Substitutions in a minibinder against a GCN5-related N-acetyltransferase

Target, a GCN5-related N-acetyltransferase from Bacillota: MNLRDIKEGDAGQILELVKICGPYVAPYNVYAYWILENYYSSTCKVVEDLNRIIGYVSGMPSVDKGTLFIWQICVHNDYRGKGVATLLLDSLFKKAKEYMFEKIELSISESNYASQKLFKNYSEKNNLKIIEINRCVFGDITEIVYEISLT

Starting binder, 71 residues: EKRLLSREEIVYQLNKLFKLTIRRYSRNGGSSKEELEKEVGKILTFLRENASESEQKKLTSAFYSFFLGRN

Computed backbone of the complex, before any changes:
């Protein structure tokens, strides 16, 4: 397995991975992933195995000073339990600190217990403070907004 | 005389759009959905008028996917 930054040409494979990562990671138009590879490549990571993207995380700098937003993270079902999500987060958090971000913001569905546990456990293991700062409603779904301090 | 936006200027506008999209209901009593949609529309119009023609199409399609749920 090989961890790297997203690069030009990745958008199609990332979309195909996201399509099979439901229900909490919604696929968007391929040009959304083109935006990531073209404008946000330094804050988006993938894990490859046998020339296939099997894990992905996207981050986008916020206009809020010092804030990086995590938009999506997903790992192929056949690669669960192998530390792929931790590899993705380690790389992204290292890049966020390198770029002097002070905090990470993300939203997680209220019913997505696995993702909530992933970020809470990751934060605890790395001595990072995580707090709920808001809840947002999108149709029938409530998203919990978390802030993770990188100081 | 108009000039095309630099890549950095485009990224700044994209950051504003993503923040608005993510936070549309985050303000406690301060912004309606209609007000947020108006602000998104202003940014999209600015990008369409000032980005290259090749970028305009892709940016438009991406943001319709983010905001309106279109394919």
């Amino acid at each position: 397995m090989n961890l790297r930054d997203i690069k030009e040409g990745d958008a199609g494979q990332i979309l195909e991975l996201v399509k099979i990562c439901g229900p909490y990671v919604a696929p968007y138009n391929v040009y959304a992933y083109w935006i990531l590879e073209n404008y946000y490549s330094s804050t988006c990571k993938v894990v490859e195995d046998l020339n296939r993207i099997i894990g992905y995380v996207s981050g986008m700098p916020s206009v809020d000073k010092g804030t990086l937003f995590i938009w999506q993270i997903c790992v192929h079902n056949d690669y669960r339990g192998k530390g792929v999500a931790t590899l993705l987060l380690d790389s992204l958090f290292k890049k966020a600190k390198e770029y002097m971000f002070e905090k990470i913001e993300l939203s997680i569905s209220e019913s997505n217990y696995a993702s909530q546990k992933l970020f809470k456990n990751y934060s605890e293991k790395n001595n990072l403070k995580i707090i709920e700062i808001n809840r947002c409603v999108f149709g029938d779904i409530t998203e919990i907004v978390y802030e993770i301090s990188l100081t | 005389e108009k000039r095309l936006l630099s890549r950095e200027e485009i990224v700044y506008q994209l950051n504003k759009l993503f923040k608005l999209t993510i936070r549309r209901y985050s303000r406690n009593g301060g912004s309606s959905k209609e007000e947020l949609e108006k602000e998104v529309g202003k940014i999209l119009t600015f990008l369409r008028e000032n980005a290259s023609e090749s970028e305009q199409k892709k940016l438009t399609s991406a943001f319709y996917s983010f905001f309106l749920g279109r394919n």

The target site combines a helical, largely aromatic patch (Y31, W34, I35, Y39, Y40), a strand surface (M60, F69, W71, E105, C136, F138) and loops carrying Y28, N29 and S62 to D64. The binder meets it with helices 1 and 3. All structures and binding outcomes here are computed, with no experiment behind them.

Each mutant is compared with the template, meaning the best design so far. Residues belong to the binder unless marked as the target's.

1. Following Y25->D, the binder is predicted to bind more weakly. Y25, late in helix 1, rests against target V137. A small, charged aspartate probably suits that greasy contact poorly, though the mutant cannot be placed reliably enough to check.

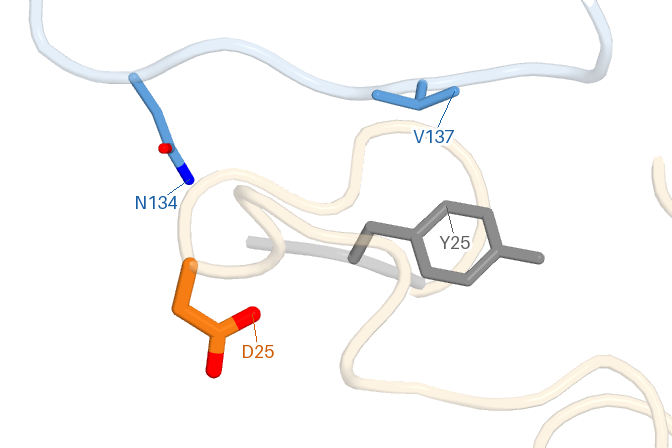
Y25->D overlaid on the template's pose near target N134 and V137, with the old side chain gray, the new one orange and target residues blue. Dashes in these pictures mark polar contacts in a single prediction; a bond that most other predictions lack is treated as absent in the text.

2. The N15->W + E55->V + F63->M change badly hurts predicted binding. In the template, N15 hydrogen bonds to target Y40 and the backbone of target P61, E55 hydrogen bonds to target Y39, and F63 grazes target I35. Losing those polar groups may matter, but the mutant's pose is uncertain and no single substitution can be blamed.

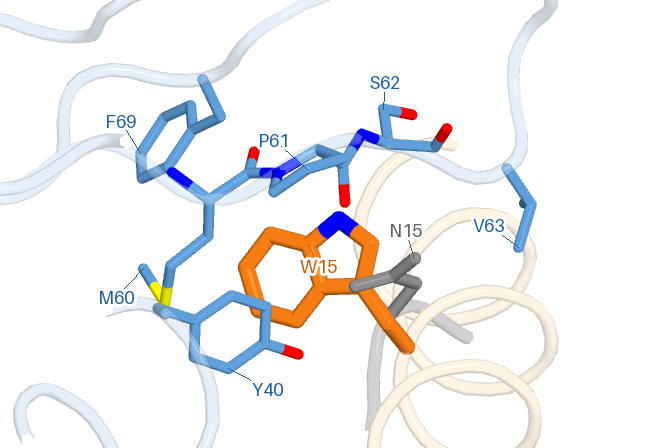
N15->W overlaid on the template's pose near target Y40, P61 and S62.

3. With I22->A + S61->D + S65->D, predicted binding suffers. I22 normally leans on target F69, S61 on target Y31, and S65 hydrogen bonds to the backbone of target N29. No dependable pose emerges. Trimming a hydrophobic contact and adding negative charge to helix 3 are both plausible costs.

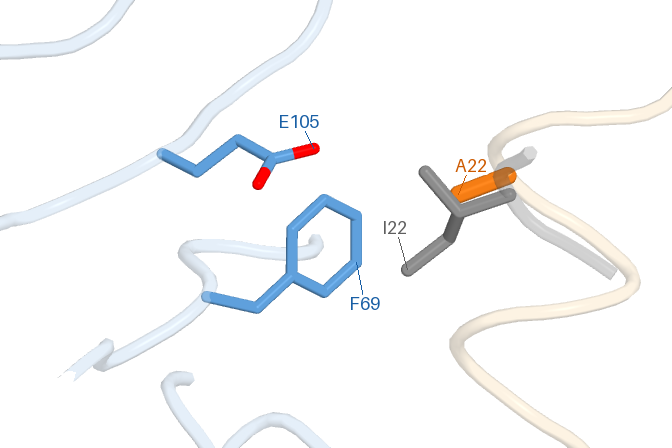
I22->A with target F69 and E105.

4. Think of V11->K + Y25->P + L59->I as a large upgrade to predicted binding. V11 contacts only target Y39, whereas K11 lies along target Y39 and Y40 and hydrogen bonds to the former's backbone. Lysine's long stem and polar tip seem well suited to this. P25 gives up target V137 and just brushes target C136 and F138, while I59 keeps the contact with target I35.

Elsewhere, I22 reaches target W71, R23 reaches target F69, and S61 hydrogen bonds to target N29, as some contacts with target P61, V63 and D64 drop away. The credit belongs to the set, and all three substitutions enter the template.

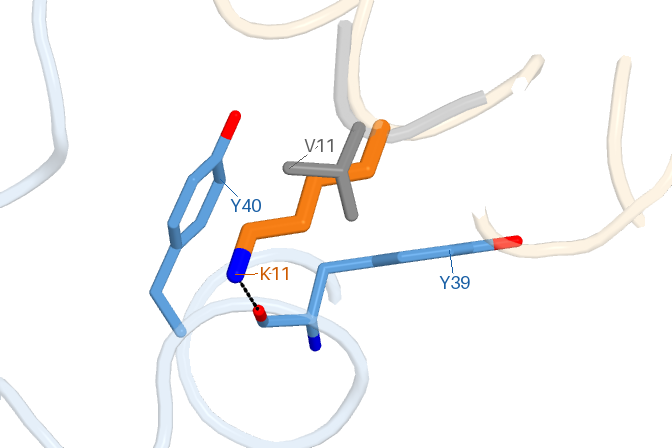
V11->K with target Y39 and Y40.

5. In terms of predicted binding, F66->Y is a big step backward. F66, on helix 3, nestles among target Y28, A32 and W71. Tyrosine keeps only target Y28, and neighboring S65 loses its hold on target N29. The added hydroxyl probably fits badly in this hydrophobic spot.

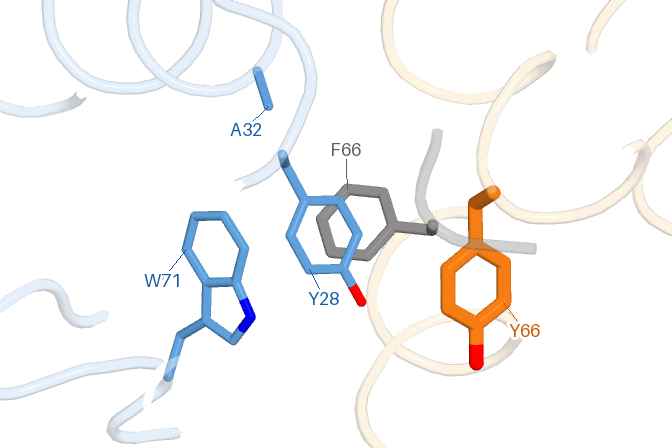
F66->Y with target Y28, A32 and W71.

6. The predicted affinity conferred by K11->A + E55->Y + K58->R trails the template's by a wide margin. Alanine cannot reproduce K11's reach to target Y39 and Y40. The other substitutions put bulkier groups where E55 meets target W34 and Y39 and K58 meets target Y31 and W34. Without a trustworthy pose, these effects cannot be separated.

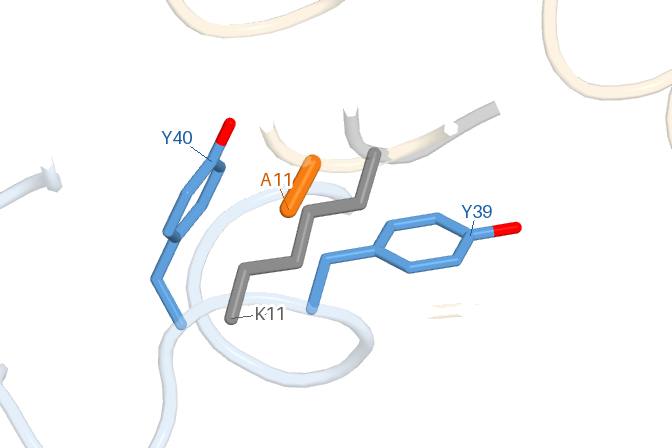
K11->A with target Y39 and Y40.

7. Following L14->M + N15->R + S26->N, the binder is expected to bind far more weakly. L14 sits against target I35, Y39 and Y40, N15 hydrogen bonds to target Y40, and S26 is peripheral. The new pose is unresolved. As in mutant 2, a larger residue replaces N15, which hints at limited room, though neither mutant isolates it.

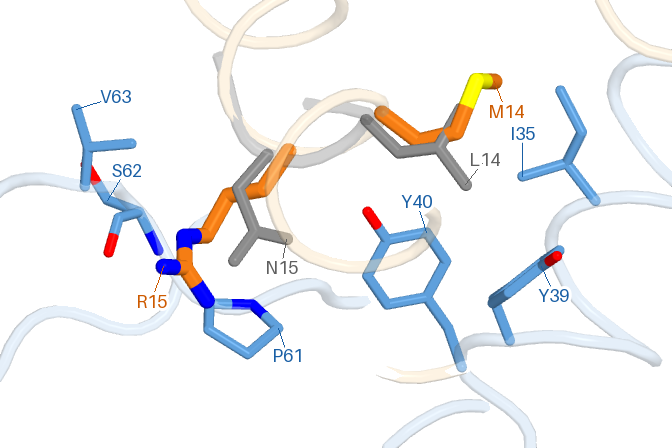
N15->R + L14->M overlaid on the template's pose near target I35, Y39, Y40 and P61.

8. The I10->L change severely hurts predicted binding. I10 rests on target Y39, and the mutant has no reliable placement. Leucine is the same size and similarly greasy, so the branching may matter, but the contacts do not explain so large a loss.

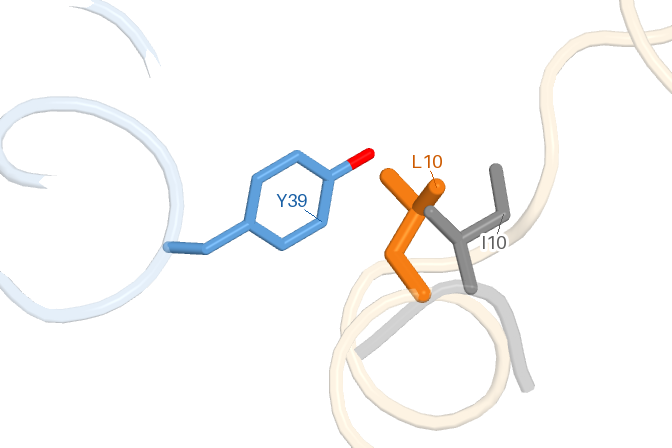
I10->L overlaid on the template's pose beside target Y39.

9. With F18->L, modelled binding suffers greatly. F18, midway along helix 1, spans target I35, Y40 and M60. Leucine retains the last two but misses target I35, and I22 slips off target F69. The full ring seems necessary to fill this space.

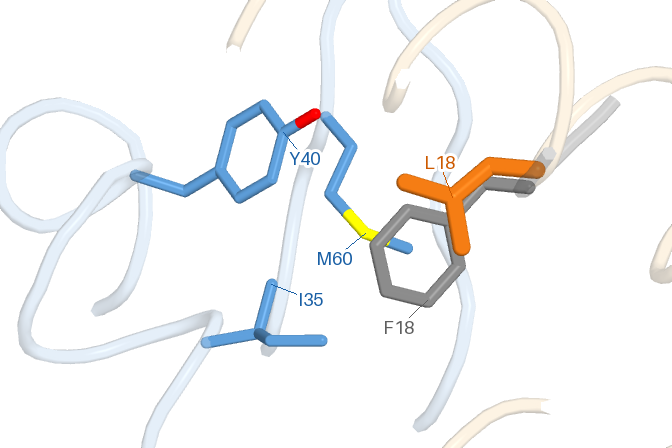
F18->L with target I35, Y40 and M60.

10. Think of K19->D as an upgrade to predicted binding. K19 touches target V63 and forms a salt bridge with target D64. Aspartate trades that for hydrogen bonds to target S62 and the backbone of target V63. R23 also settles against target S62 and D64, and P25 against target C136, while S65 loses contact with target N29.

A short hydrogen bond acceptor apparently suits this loop better than a long, mobile cation, despite the acid nearby. D19 joins the template.

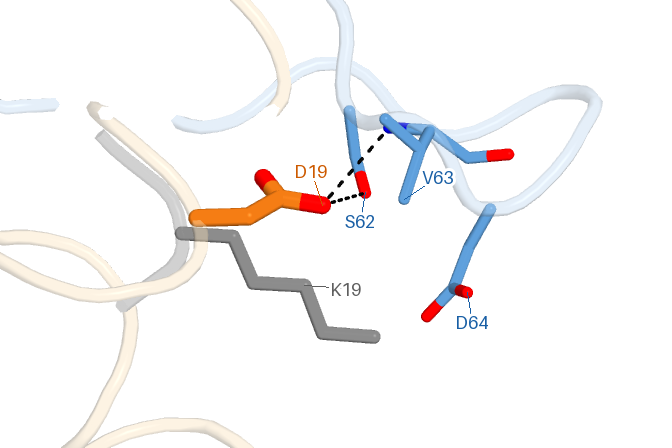
K19->D with target S62, V63 and D64.

11. In terms of predicted binding, R7->K + R27->K + E55->D is neither a gain nor a loss, so the template stays. K7 preserves arginine's hydrogen bond to the backbone of target N38, and D55 preserves the bond to target Y39. Loop residue 27 goes from skimming target C136 to a salt bridge with target D64, but R23 sits less closely against that aspartate, with no net benefit.

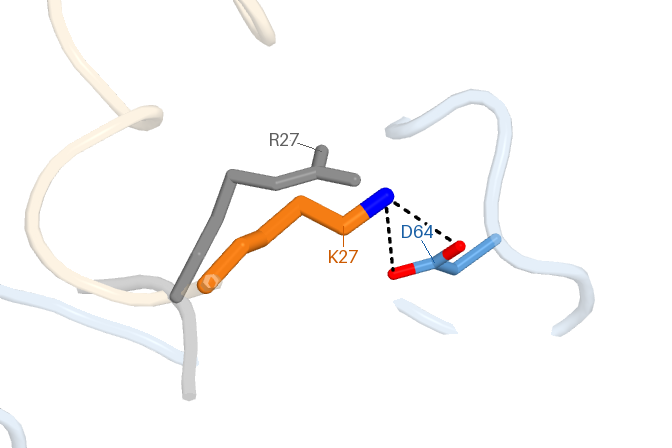
R27->K with target D64.

12. The predicted affinity conferred by E55->D alone roughly equals the template's. The shorter acid still touches target W34 and hydrogen bonds to target Y39, so either length appears to serve. The template keeps E55.

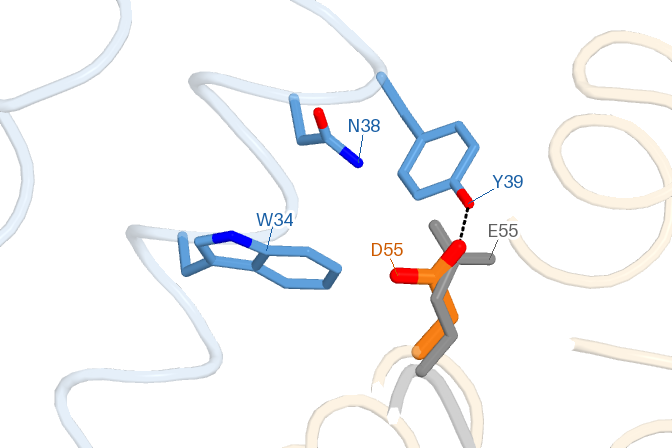
E55->D with target W34, N38 and Y39.

13. Following R23->F + E55->H + A62->D, the binder is predicted to bind much more weakly. F23 finds hydrophobic partners in target M60, F69 and W71, but forfeits arginine's hydrogen bond to target S62 and salt bridges with target D64 and E105. H55 loses the bond to target Y39. D62 keeps target Y31 but loses target A32, and brings charge to a nonpolar spot. Any of these could contribute.

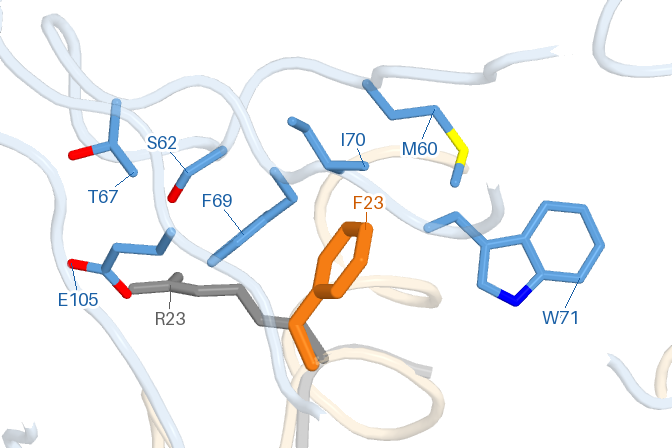
R23->F with target M60, S62, F69, W71 and E105.

14. The P25->F change is about neutral for predicted binding and is not kept. Phenylalanine covers target C136 and F138 as proline does, and its backbone hydrogen bonds to target N134. Proline is evidently not essential here, and the larger ring brings no clear advantage.

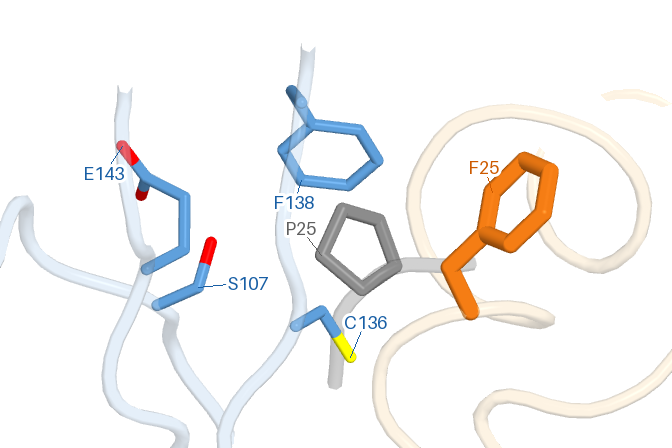
P25->F with target S107, C136 and F138.

15. With S26->L + E55->D + G69->Q, computed binding is essentially unaffected. Where S26 only skims target C136, leucine reaches target F69, S107, F138, E143 and V145. D55 keeps its partners, and residue 69 makes no steady target contact either way. Meanwhile D19 loses its hydrogen bonds to target S62 and V63, which may offset the new packing. The template is unchanged.

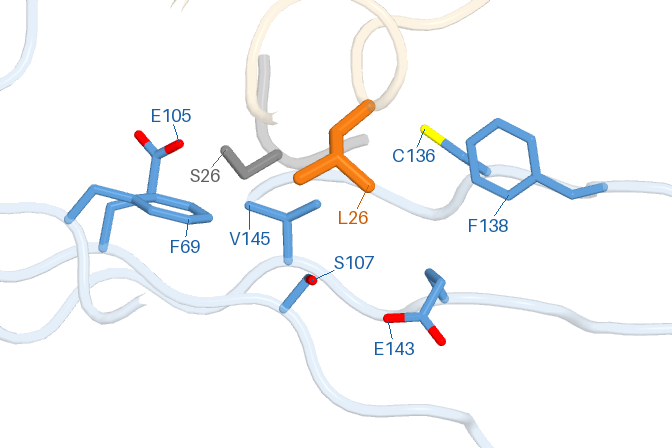
S26->L with target F69, S107, F138, E143 and V145.

16. Think of I22->V + G29->V + A62->K as a major downgrade to predicted binding. V22 keeps target W71 but no longer reaches target F69. K62 swaps target A32 for target W34, and K58 comes away from target Y31. Loop residue 29 stays clear of the target. A shortened side chain at 22 and crowding at 62 are reasonable suspects, though neither is tested alone.

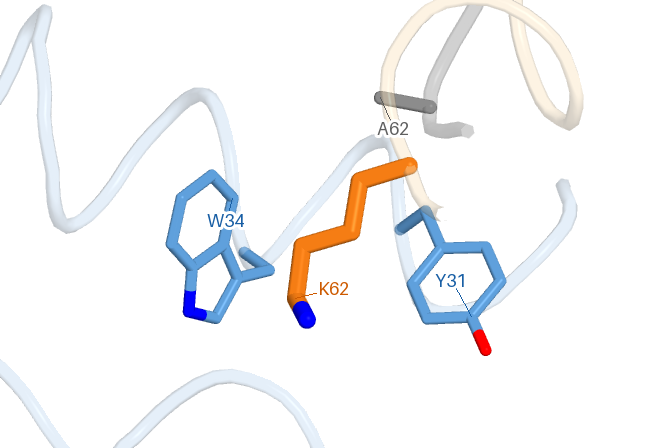
A62->K with target Y31 and W34, the template overlaid on the mutant's pose.

17. In terms of predicted binding, K11->V + F18->L + I59->L is a long step backward. V11 loses target Y40 and the hydrogen bond to target Y39, and both L18 and L59 miss target I35. Since F18->L is very costly by itself in mutant 9, this says little about the two reversions.

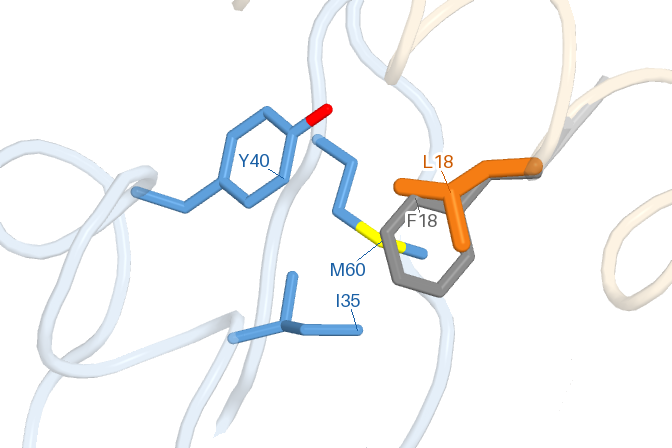
F18->L with target I35, Y40 and M60.

18. The predicted affinity conferred by L14->R falls far below the template's. L14 is tucked against target I35, Y39 and Y40. Burying a long, charged side chain there is probably expensive, although the model offers no firm pose to confirm it.

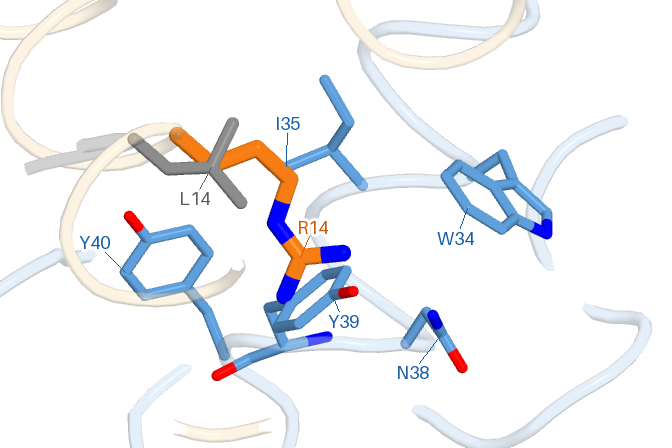
L14->R overlaid on the template's pose near target I35, Y39 and Y40.

19. Following L5->F + T45->S + F66->M, the binder is expected to bind about as strongly as before, and the template stays. Residues 5 (in a loop) and 45 (in helix 2) make no steady target contact. M66 retains target Y28, A32 and W71, which the tyrosine of mutant 5 does not. This suggests the pocket needs a nonpolar fit more than an aromatic ring.

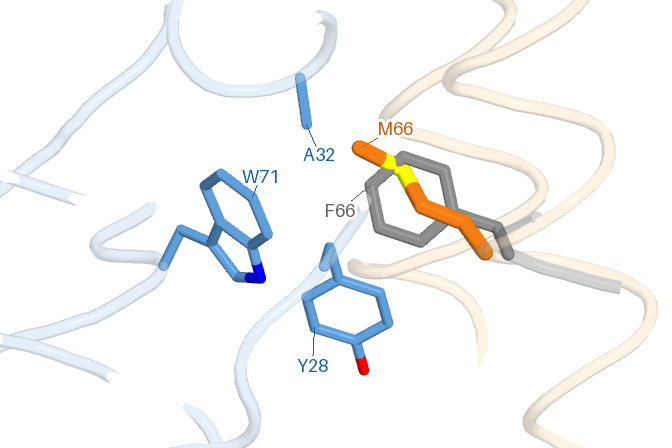
F66->M with target Y28, A32 and W71.

The best design overall is mutant 10, carrying V11->K + K19->D + Y25->P + L59->I. It has a confidently modelled interface and is predicted to bind far better than the starting binder.

Final sequence: EKRLLSREEIKYQLNKLFDLTIRRPSRNGGSSKEELEKEVGKILTFLRENASESEQKKITSAFYSFFLGRN

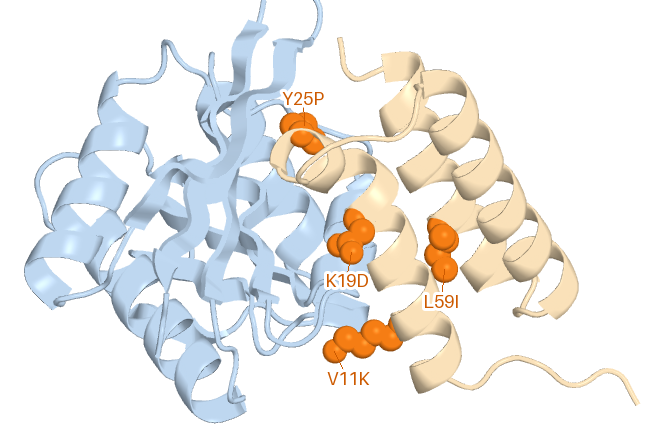
The final complex, with the target pale blue, the binder pale orange and side chains that differ from the start as orange spheres.

For this target, the predictions favor a closely fitted hydrophobic core: I10, L14 and F18 against target I35, Y39, Y40 and M60, and phenylalanine or methionine at 66 against target Y28, A32 and W71. They also support keeping isoleucine at 22 and 59 and a small alanine at 62, though those positions change only in combinations.

Around that core, the predictions favor polar groups with specific partners. D19 at the target's S62 loop has the most direct support. The favored design also has K11 and N15 at target Y39 and Y40, R23 bridging to target D64 and E105, and an acid at 55, where either length works. Position 25 accepts proline or phenylalanine.

The substitutions to avoid, on these predictions, are arginine at 14, leucine at 10 or 18, tyrosine at 66 and aspartate at 25. Bulk at 15 and charge at 62 are also suspect. Extra contacts at 25 to 27, on the edge of the site, bring no clear predicted gain.